# Nanobody variants against the flagellar chaperone FliS

The target was FliS from Bacillales, a chaperone that binds flagellin before its export. The sequence used may be one domain of the protein.

Target sequence: MIQSQRNKYMENTVQNATPAQLLIMLIDGATRFCKMGISAIEQKNHAEANLNLGKVQDIVSELIITLDRESSVADGLLRLYEYFNFRLTEANIQKKVEPAQEVLGYLLELKEVWIQAAKSSLAGPAASNVLQHG

The starting binder was a nanobody, a single antibody domain that usually grips its target through three loops, CDR1 to CDR3.

Starting design: QVQLVESGGGLVQSGDSLRLSCTASGRISDFVFMGWYRQAPGKRRELVADIFQGDYKPYADSVKGRFTISRDNTKDTVYLQMNSLKPEDTAVYYCNALDLSAFKLYWGKGTQVTVSS

The two are predicted to dock like this:
């Protein structure tokens, strides 16, 4: 009962976020878990590494689900997200930080892309036609 | 502005081999991946193979064991070796590359591969 009401509230909140805001929220979570996974590998804490890298993969699944399939980069982003899953598995199995550090680098690049998109949609009509909210 | 130029297509018989090449006007080490799509007449474009900087090479199930993707960073070129060709491999083959910092997926003009039975 309570769990069902929480899930409905969570769905409603996600449905009201702008596309760029949702993607930034997902990337921020993935970034935090990826950093924690890297730290866990460095500390030889295999249980924490598995947990945190798995959470990054869960967020990558959400990135795939929310992907705008009409975008000209959609096919490329899908291949990139599959690559993230491959490298995160490699980092966790081999207990190596380098594959996870690569994923972190790409996540930070994606965050910058979506921050710029969010800034463009917030500009008022007088600032620029390119920056208008639709 | 990156250009991708495919070559190596042609008309062959079932069971033959071909090697496709895709040469970039920029450094291929700057792309997250390069890869190959194909489109047969009346069908949607489909992924054939990719090659990532970490040498991860996903293949479509229909070409596994027959096709091999490879790269030469000194020539800024990606290759698709196609063995045991079948009539269903007939398509226009397109090279593509993901430039994440530019947030662009580049496409070549395509090269025709025709496999006669």
């Amino acid at each position: 009962m309570i769990q069902s009401q929480r899930n409905k509230y969570m769905e409603n909140t996600v449905q009201n976020a702008t596309p760029a805001q949702l993607l930034i929220m997902l990337i921020d979570g993935a970034t935090r878990f990826c950093k924690m996974g890297i730290s866990a590998i460095e500390q030889k804490n295999h249980a924490e590494a598995n947990l945190n890298l798995g959470k990054v993969q869960d967020i990558v699944s959400e990135l795939i689900i929310t992907l705008d399939r009409e975008s000209s980069v959609a096919d490329g982003l899908l291949r990139l997200y599959e690559y993230f899953n491959f490298r995160l598995t490699e980092a966790n199995i081999q207990k190596k930080v380098e594959p996870a550090q690569e994923v972190l680098g790409y996540l930070l690049e994606l965050k910058e892309v979506w921050i710029q998109a969010a800034k463009s949609s917030l500009a008022g009509p007088a600032a620029s036609n390119v920056l208008q909210h639709g | 502005q990156v250009q991708l130029v495919e070559s190596g297509g042609g008309l062959v018989q079932s069971g033959d081999s071909l090697r496709l090449s895709c040469t970039a006007s920029g450094r291929i080490s700057d792309f997250v991946f390069m890869g190959w799509y194909r489109q047969a007449p009346g069908k949607r474009r489909e992924l054939v193979a990719d090659i990532f900087q970490g040498d991860y090479k996903p293949y479509a199930d229909s070409v596994k064991g027959r096709f091999t993707i490879s790269r030469d960073n000194t020539k800024d070129t990606v290759y698709l070796q196609m063995n045991s060709l079948k009539p269903e491999d007939t398509a226009v083959y397109y090279c593509n590359a993901l430039d994440l910092s530019a947030f662009k997926l580049y496409w070549g003009k395509g090269t025709q591969v025709t496999v006669s039975s």

Every structure and every verdict on binding below was computed, not measured at the bench. Residues are numbered sequentially along each chain, not by an antibody scheme.

In its modelled pose, the starting design sat mostly on helices of the target. In CDR1, V32 lay against the target's Y106, and F33 against G76 and R79. In CDR2, D50 formed a salt bridge with R79, F52 covered R79 and Y83, and Y56 touched Y83 and F86. In CDR3, L98 met L80; L100 reached L80, Y106, E109 and L110; F103 sat among V73, L77 and V113; and L105 met V73 and G76. Two framework residues also took part, Y37 against D75 and L47 against R79. The contacts were thus largely greasy and aromatic, with one prominent charge pair.

Each variant below was built on the best design so far, called the incumbent, and compared with it.

## 1. F103Q

This replacement was in CDR3. After F103Q, the affinity for the target was predicted to be lower, and the starting design remained the incumbent. F103 had touched the target's V73, L77 and V113; Q103 kept only V113. Binder residue Y37 also lost its contact with D75, although L98 gained G76 and the backbone of S101 gained a hydrogen bond to E109. A likely reason is that the smaller, polar glutamine covered less of the greasy surface.

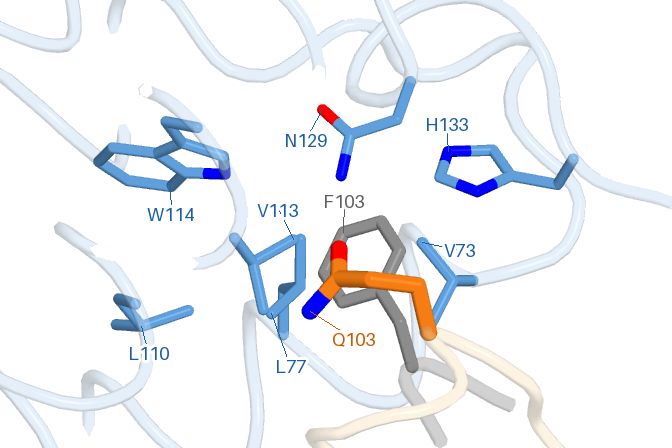
Close-up of F103Q, with the old side chain in gray, the new one in orange and the target's V73, L77, L110, V113, W114, N129 and H133 in blue. Only one of the repeated predictions is pictured each time, with dashes for its possible hydrogen bonds; some don't hold up in repeat predictions, and the text doesn't count them.

## 2. F52D

This replacement was in CDR2. The predicted outcome of F52D for engagement of the target was a large loss, and the variant was dropped. F52 had lain against the target's R79 and Y83. With D52 the model no longer settled on a trustworthy placement, so no new contacts could be read. Aspartate is small and charged, and probably could not replace the broad aromatic face that phenylalanine offered to Y83.

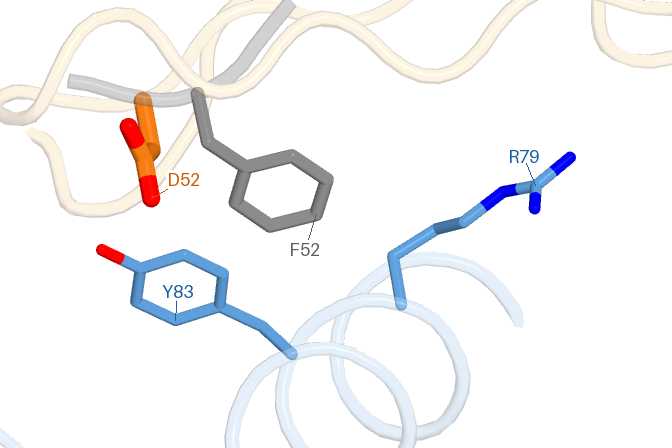
Close-up of F52D with the target's R79 and Y83.

## 3. K104E

This replacement was in CDR3, between F103 and L105. K104E was predicted to improve binding, and the variant became the incumbent, so E104 was carried forward. The change reversed the side chain's charge, yet its contacts hardly differed: both K104 and E104 only grazed the target's V73. The contacts therefore did not explain the gain.

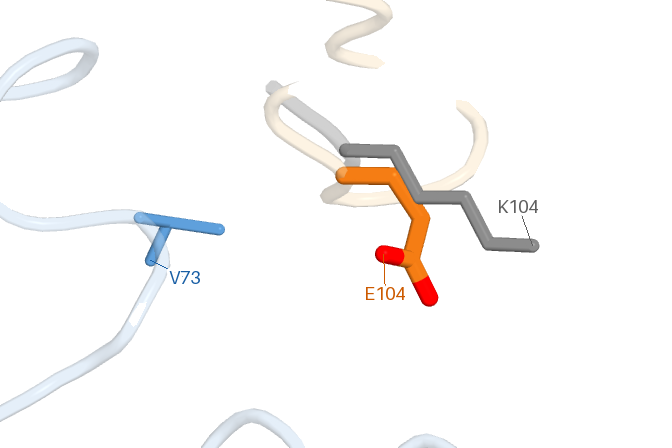
Close-up of K104E with the target's V73.

## 4. F52Q with L105T

This variant paired a CDR2 replacement with one in CDR3. After F52Q and L105T, the affinity for the target was predicted to be far lower, and the incumbent stayed. Before the change, F52 had touched the target's Y83, while L105 had met V73, D75 and G76. Afterwards neither new residue could be placed with confidence. Both replacements exchanged a greasy side chain for a polar one, which may have weakened the contact surface, but the pair did not show how much each contributed.

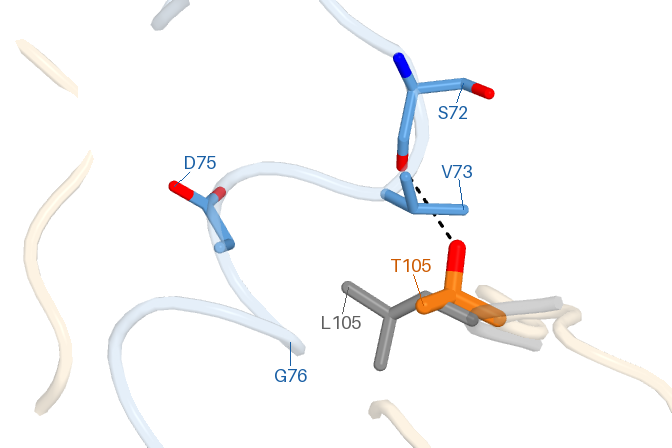
Close-up of L105T with the target's S72, V73, D75 and G76.

## 5. E104Q

This replacement returned to position 104 in CDR3. The predicted outcome of E104Q for engagement of the target was no real change, and E104 was kept. Glutamine is close to glutamate in size but carries no charge, and it grazed the target's V73 just as glutamate had. This suggested that the negative charge itself mattered little here, and that losing the lysine may have been the useful part of K104E.

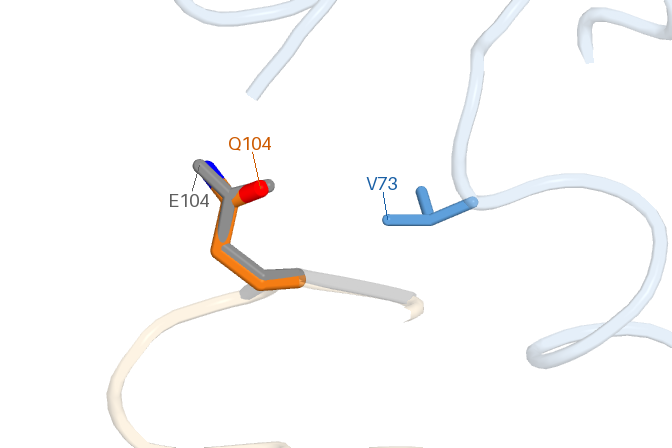
Close-up of E104Q with the target's V73.

## 6. Y56Q

This replacement was in CDR2. Y56Q was predicted to have almost no effect on binding, and Y56 stayed in the incumbent. Y56 had touched the target's Y83 and F86. Q56 held on to Y83 but exchanged F86 for R87. A polar side chain beside charged R87 may have made up for the lost aromatic contact.

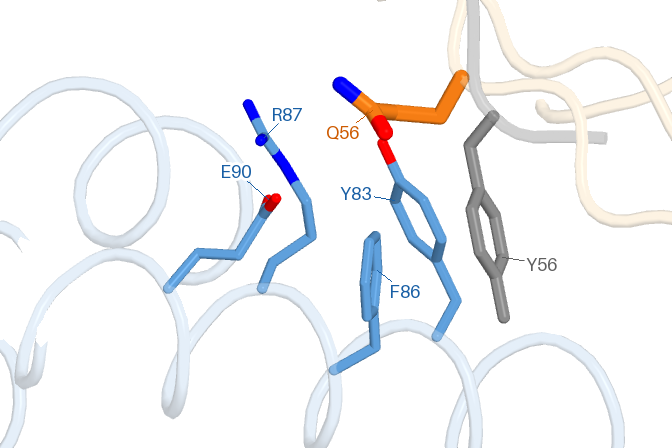
Close-up of Y56Q with the target's Y83, F86, R87 and E90.

## 7. G54S with Y56I

This variant changed two nearby CDR2 residues. After G54S and Y56I, the affinity for the target was predicted to be higher, and both replacements were carried forward. G54 had made no steady contact, whereas S54 formed a hydrogen bond to the target's Y83. I56 kept the contacts of Y56 with Y83 and F86 and added R87. The new hydrogen bond and the wider greasy contact could each have helped, but the two replacements were not tested apart.

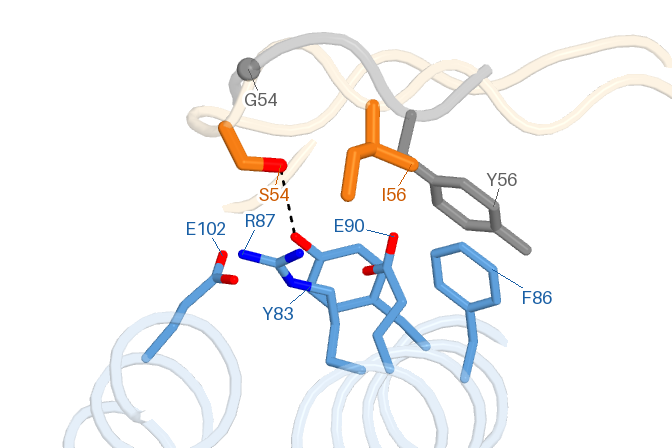
Close-up of G54S and Y56I with the target's Y83, F86, R87, E90 and E102.

## 8. S29T with D99N

This variant joined a CDR1 replacement to one in CDR3. The predicted outcome of S29T and D99N for engagement of the target was no real change, and the incumbent stayed. Neither position had a steady contact with the target before or after. Elsewhere, binder residue F103 gained the target's V130, with no visible benefit. Small changes at residues away from the contact surface would be expected to matter little.

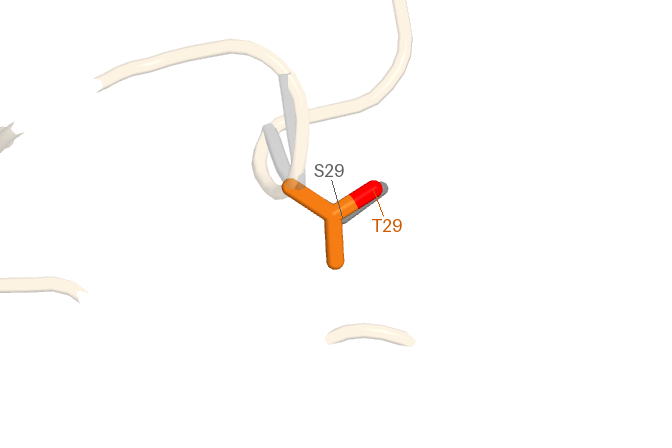
Close-up of S29T, where no target residue is close enough to be drawn.

## 9. E104A

This replacement cut the side chain at position 104 down to a methyl group. E104A was predicted to have almost no effect on binding, and E104 was kept. A104 still grazed the target's V73. Around it, Q53 gained a hydrogen bond to Y106 and S54 one to E102, while I56 lost F86 and L100 lost Y106. These gains and losses may have balanced out.

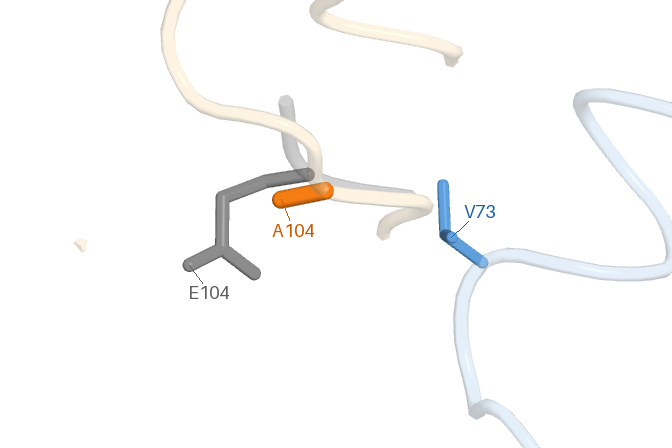
Close-up of E104A with the target's V73.

## 10. P58F

This replacement was at the end of the CDR2 contact area. After P58F, the affinity for the target was predicted to be higher, and F58 joined the incumbent. P58 had only brushed the target's R79, whereas F58 lay against Y83 and F86. F52 also touched R79 in the new model, and Q53 formed a hydrogen bond to Y106. The likely reason is that a large aromatic side chain covered more of the target's own aromatic patch than proline could.

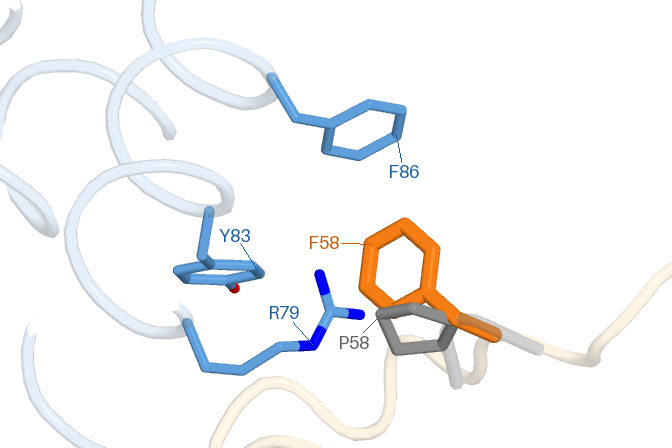
Close-up of P58F with the target's R79, Y83 and F86.

## 11. D50W

This replacement was at the start of CDR2. The predicted outcome of D50W for engagement of the target was a large loss, and D50 was kept. D50 had formed a salt bridge with the target's R79. Tryptophan is bulky and uncharged, so it could not keep that pairing, and the model gave no reliable placement for W50. Loss of the charge pair is the simplest explanation, though the added bulk may also have interfered.

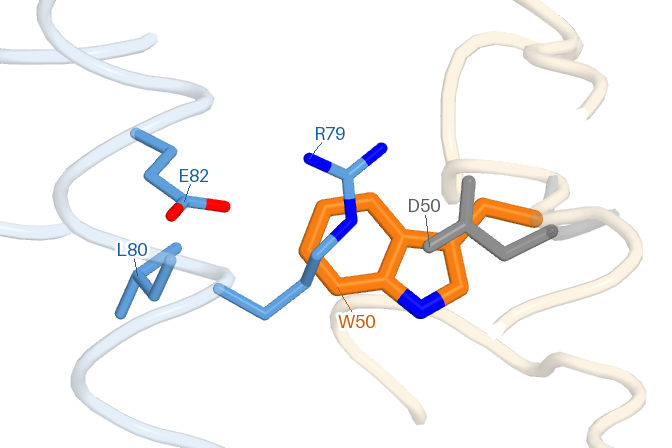
Close-up of D50W, with the variant laid onto the earlier design's pose and the target's R79, L80 and E82 drawn.

## 12. F33L with L98F

This variant moved an aromatic side chain from CDR1 to CDR3. F33L and L98F together were predicted to have almost no effect on binding, and the incumbent stayed. F33 had touched the target's G76 and R79, while L33 only skimmed G76, R79 and L80. F98 gave up the L80 contact of L98 but kept G76 and added V73 and L77. F52 also gained L80, and W107 gained D75. Greasy contact seems to have been redistributed rather than lost.

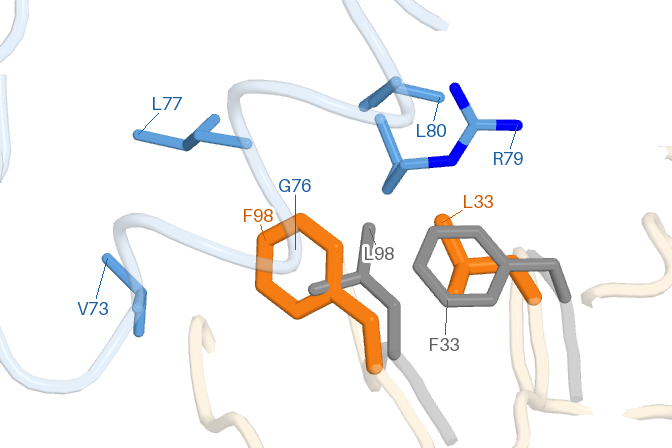
Close-up of F33L and L98F with the target's V73, G76, L77, R79 and L80.

## 13. F58Y

This replacement added a hydroxyl group to the aromatic ring at position 58 in CDR2. After F58Y, the affinity for the target was predicted to be about the same, and F58 was kept. F58 had lain against the target's Y83 and F86, while Y58 lay against R79 instead. An aromatic ring can sit well against either an aromatic or an arginine side chain, which may be why the shift cost little.

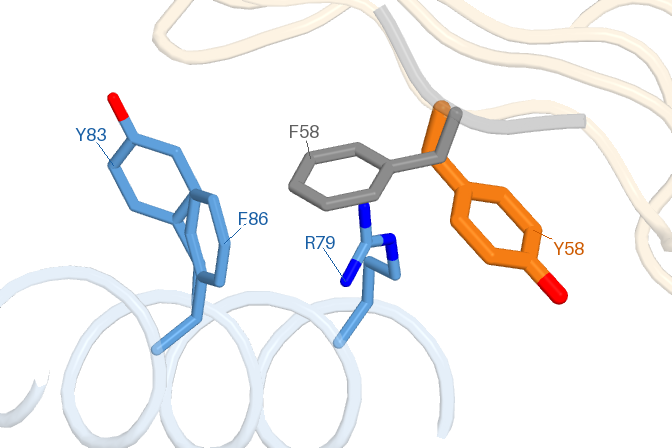
Close-up of F58Y with the target's R79, Y83 and F86.

## 14. F33L

This variant tested the CDR1 replacement without L98F. The predicted outcome of F33L for engagement of the target was no real change, and F33 was kept. F33 had touched the target's G76 and R79; L33 touched L80 instead. F52 gained L80 as well, and W107 gained D75. Leucine is smaller but still greasy, and the neighboring gains may have covered what the ring gave up.

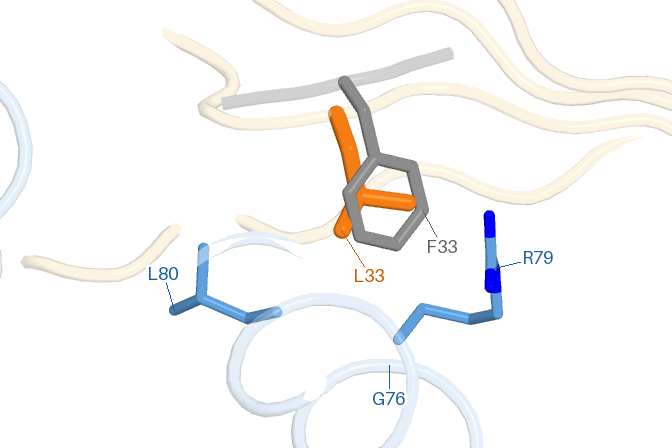
Close-up of F33L with the target's G76, R79 and L80.

## 15. D50G

This replacement removed the whole side chain at position 50 in CDR2. D50G was predicted to weaken binding greatly, and D50 was kept. The salt bridge with the target's R79 disappeared, G50 made no steady contact, and the binder shifted in its modelled pose. F33 lost G76, and F58 lost both Y83 and F86. Glycine brings no bulk, so this loss pointed to the missing charge more clearly than D50W had.

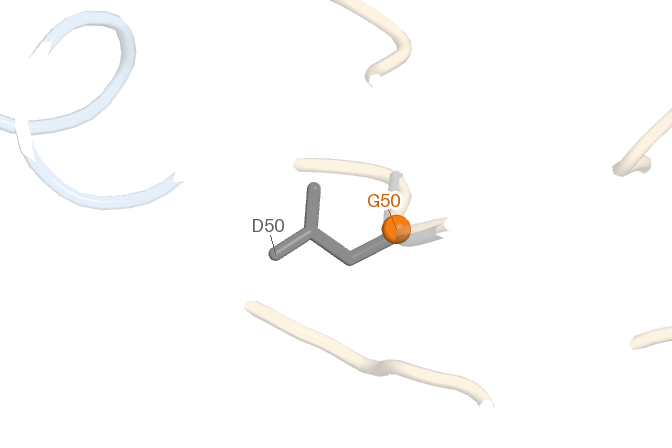
Close-up of D50G, with the old binder laid onto the new pose and no target residue close enough to be drawn.

## 16. F33V with F103N

This variant replaced one aromatic residue in CDR1 and another in CDR3. After F33V and F103N, the affinity for the target was predicted to be about the same, and the incumbent stayed. V33 lost the steady contacts of F33 with the target's G76 and R79. F103 had touched V73, L77, V113, V130 and H133, but N103 kept only V113. F52 gained L80 and W107 gained D75, which may have offset part of this. The contacts did not fully explain why so much could be lost at so little predicted cost.

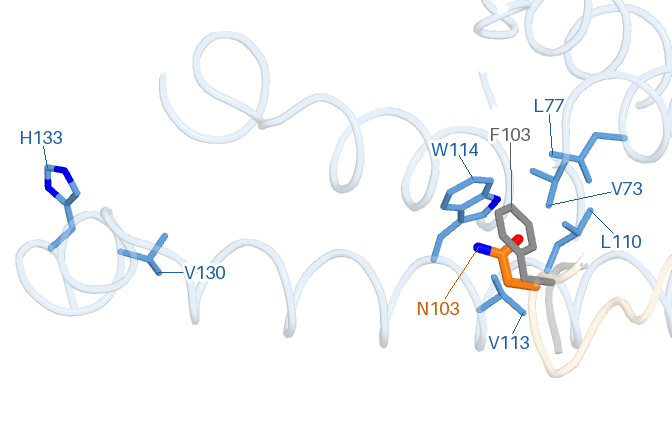
Close-up of F103N with the target's V73, L77, L110, V113, W114, V130 and H133.

## 17. F52L with F103I

This variant kept both positions greasy but removed their aromatic rings. The predicted outcome of F52L and F103I for engagement of the target was a large loss, and the incumbent stayed. L52 kept the target's Y83 but lost R79. I103 kept V73, L77 and V113, and exchanged V130 and H133 for L110 and W114. The hydrogen bond from the backbone of S101 to E109 also vanished. Losing the broad, flat rings may have mattered, but the pair did not show which position was responsible.

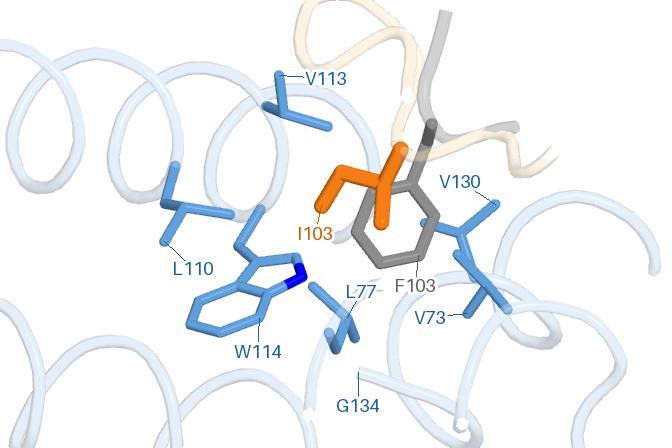
Close-up of F103I with the target's V73, L77, L110, V113, W114, V130 and G134.

## 18. E104F

This replacement put a large aromatic side chain at position 104 in CDR3. E104F was predicted to have almost no effect on binding, and E104 was kept. Despite its size, F104 only grazed the target's V73, as glutamate had. The side chain probably found little target surface to cover from this position.

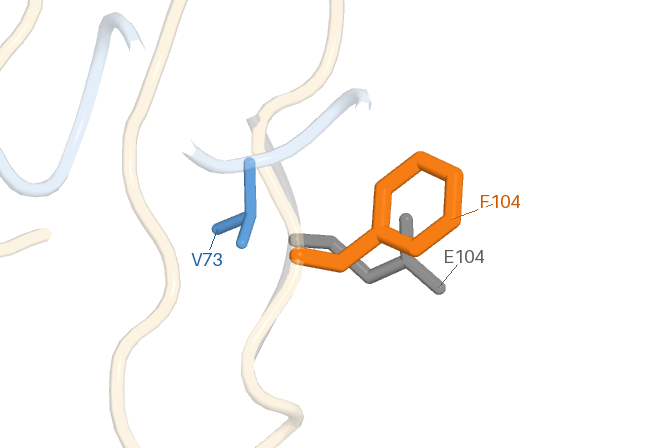
Close-up of E104F with the target's V73.

## The final design

The best design carried four replacements, K104E, G54S, Y56I and P58F, and was predicted to bind far better than the starting design.

Final design: QVQLVESGGGLVQSGDSLRLSCTASGRISDFVFMGWYRQAPGKRRELVADIFQSDIKFYADSVKGRFTISRDNTKDTVYLQMNSLKPEDTAVYYCNALDLSAFELYWGKGTQVTVSS

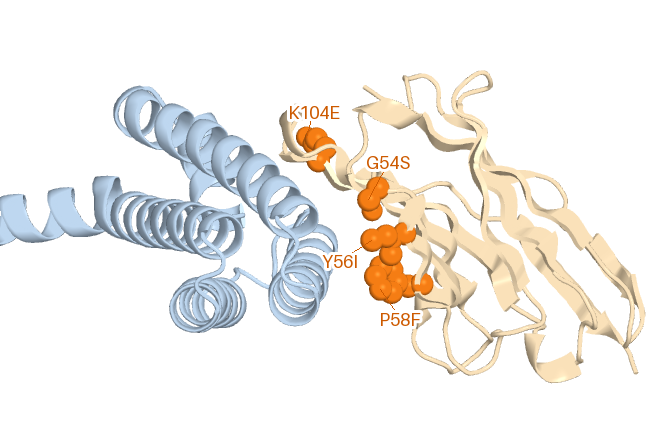
The whole final complex, with the target in pale blue, the binder in pale orange and the side chains that differ from the start as orange spheres.

## What this target wants from a binder

The predictions favor a binder that pairs a negative charge with the target's R79 and covers the neighboring helices with greasy and aromatic side chains. The charge belongs at position 50: both D50W and D50G were predicted to be large losses, so aspartate is best left alone there.

In CDR2, position 52 favors phenylalanine against R79 and Y83. Aspartate alone was predicted to be far worse; glutamine and leucine also appeared in poor variants, but each came with a second replacement. Position 58 favors an aromatic residue, with phenylalanine and tyrosine predicted to be equivalent. S54 and I56 did well together near Y83, F86 and R87, though their separate shares are unknown.

In CDR3, F103 reaches into a greasy patch around V73, L77 and V113. Glutamine alone was predicted to weaken binding there, yet asparagine paired with F33V was not, so the need for the ring is likely but unsettled. L105 also sits on greasy surface, but its one replacement was tested only alongside F52Q. Position 104 is permissive: glutamate, glutamine, alanine and phenylalanine were predicted to be about equal, and only lysine looked worse. Position 33 tolerated leucine, and valine in a pair, so it offers room for change.

What the predictions advise against is removing the charge at position 50, or placing polar or charged side chains where F52 meets the target.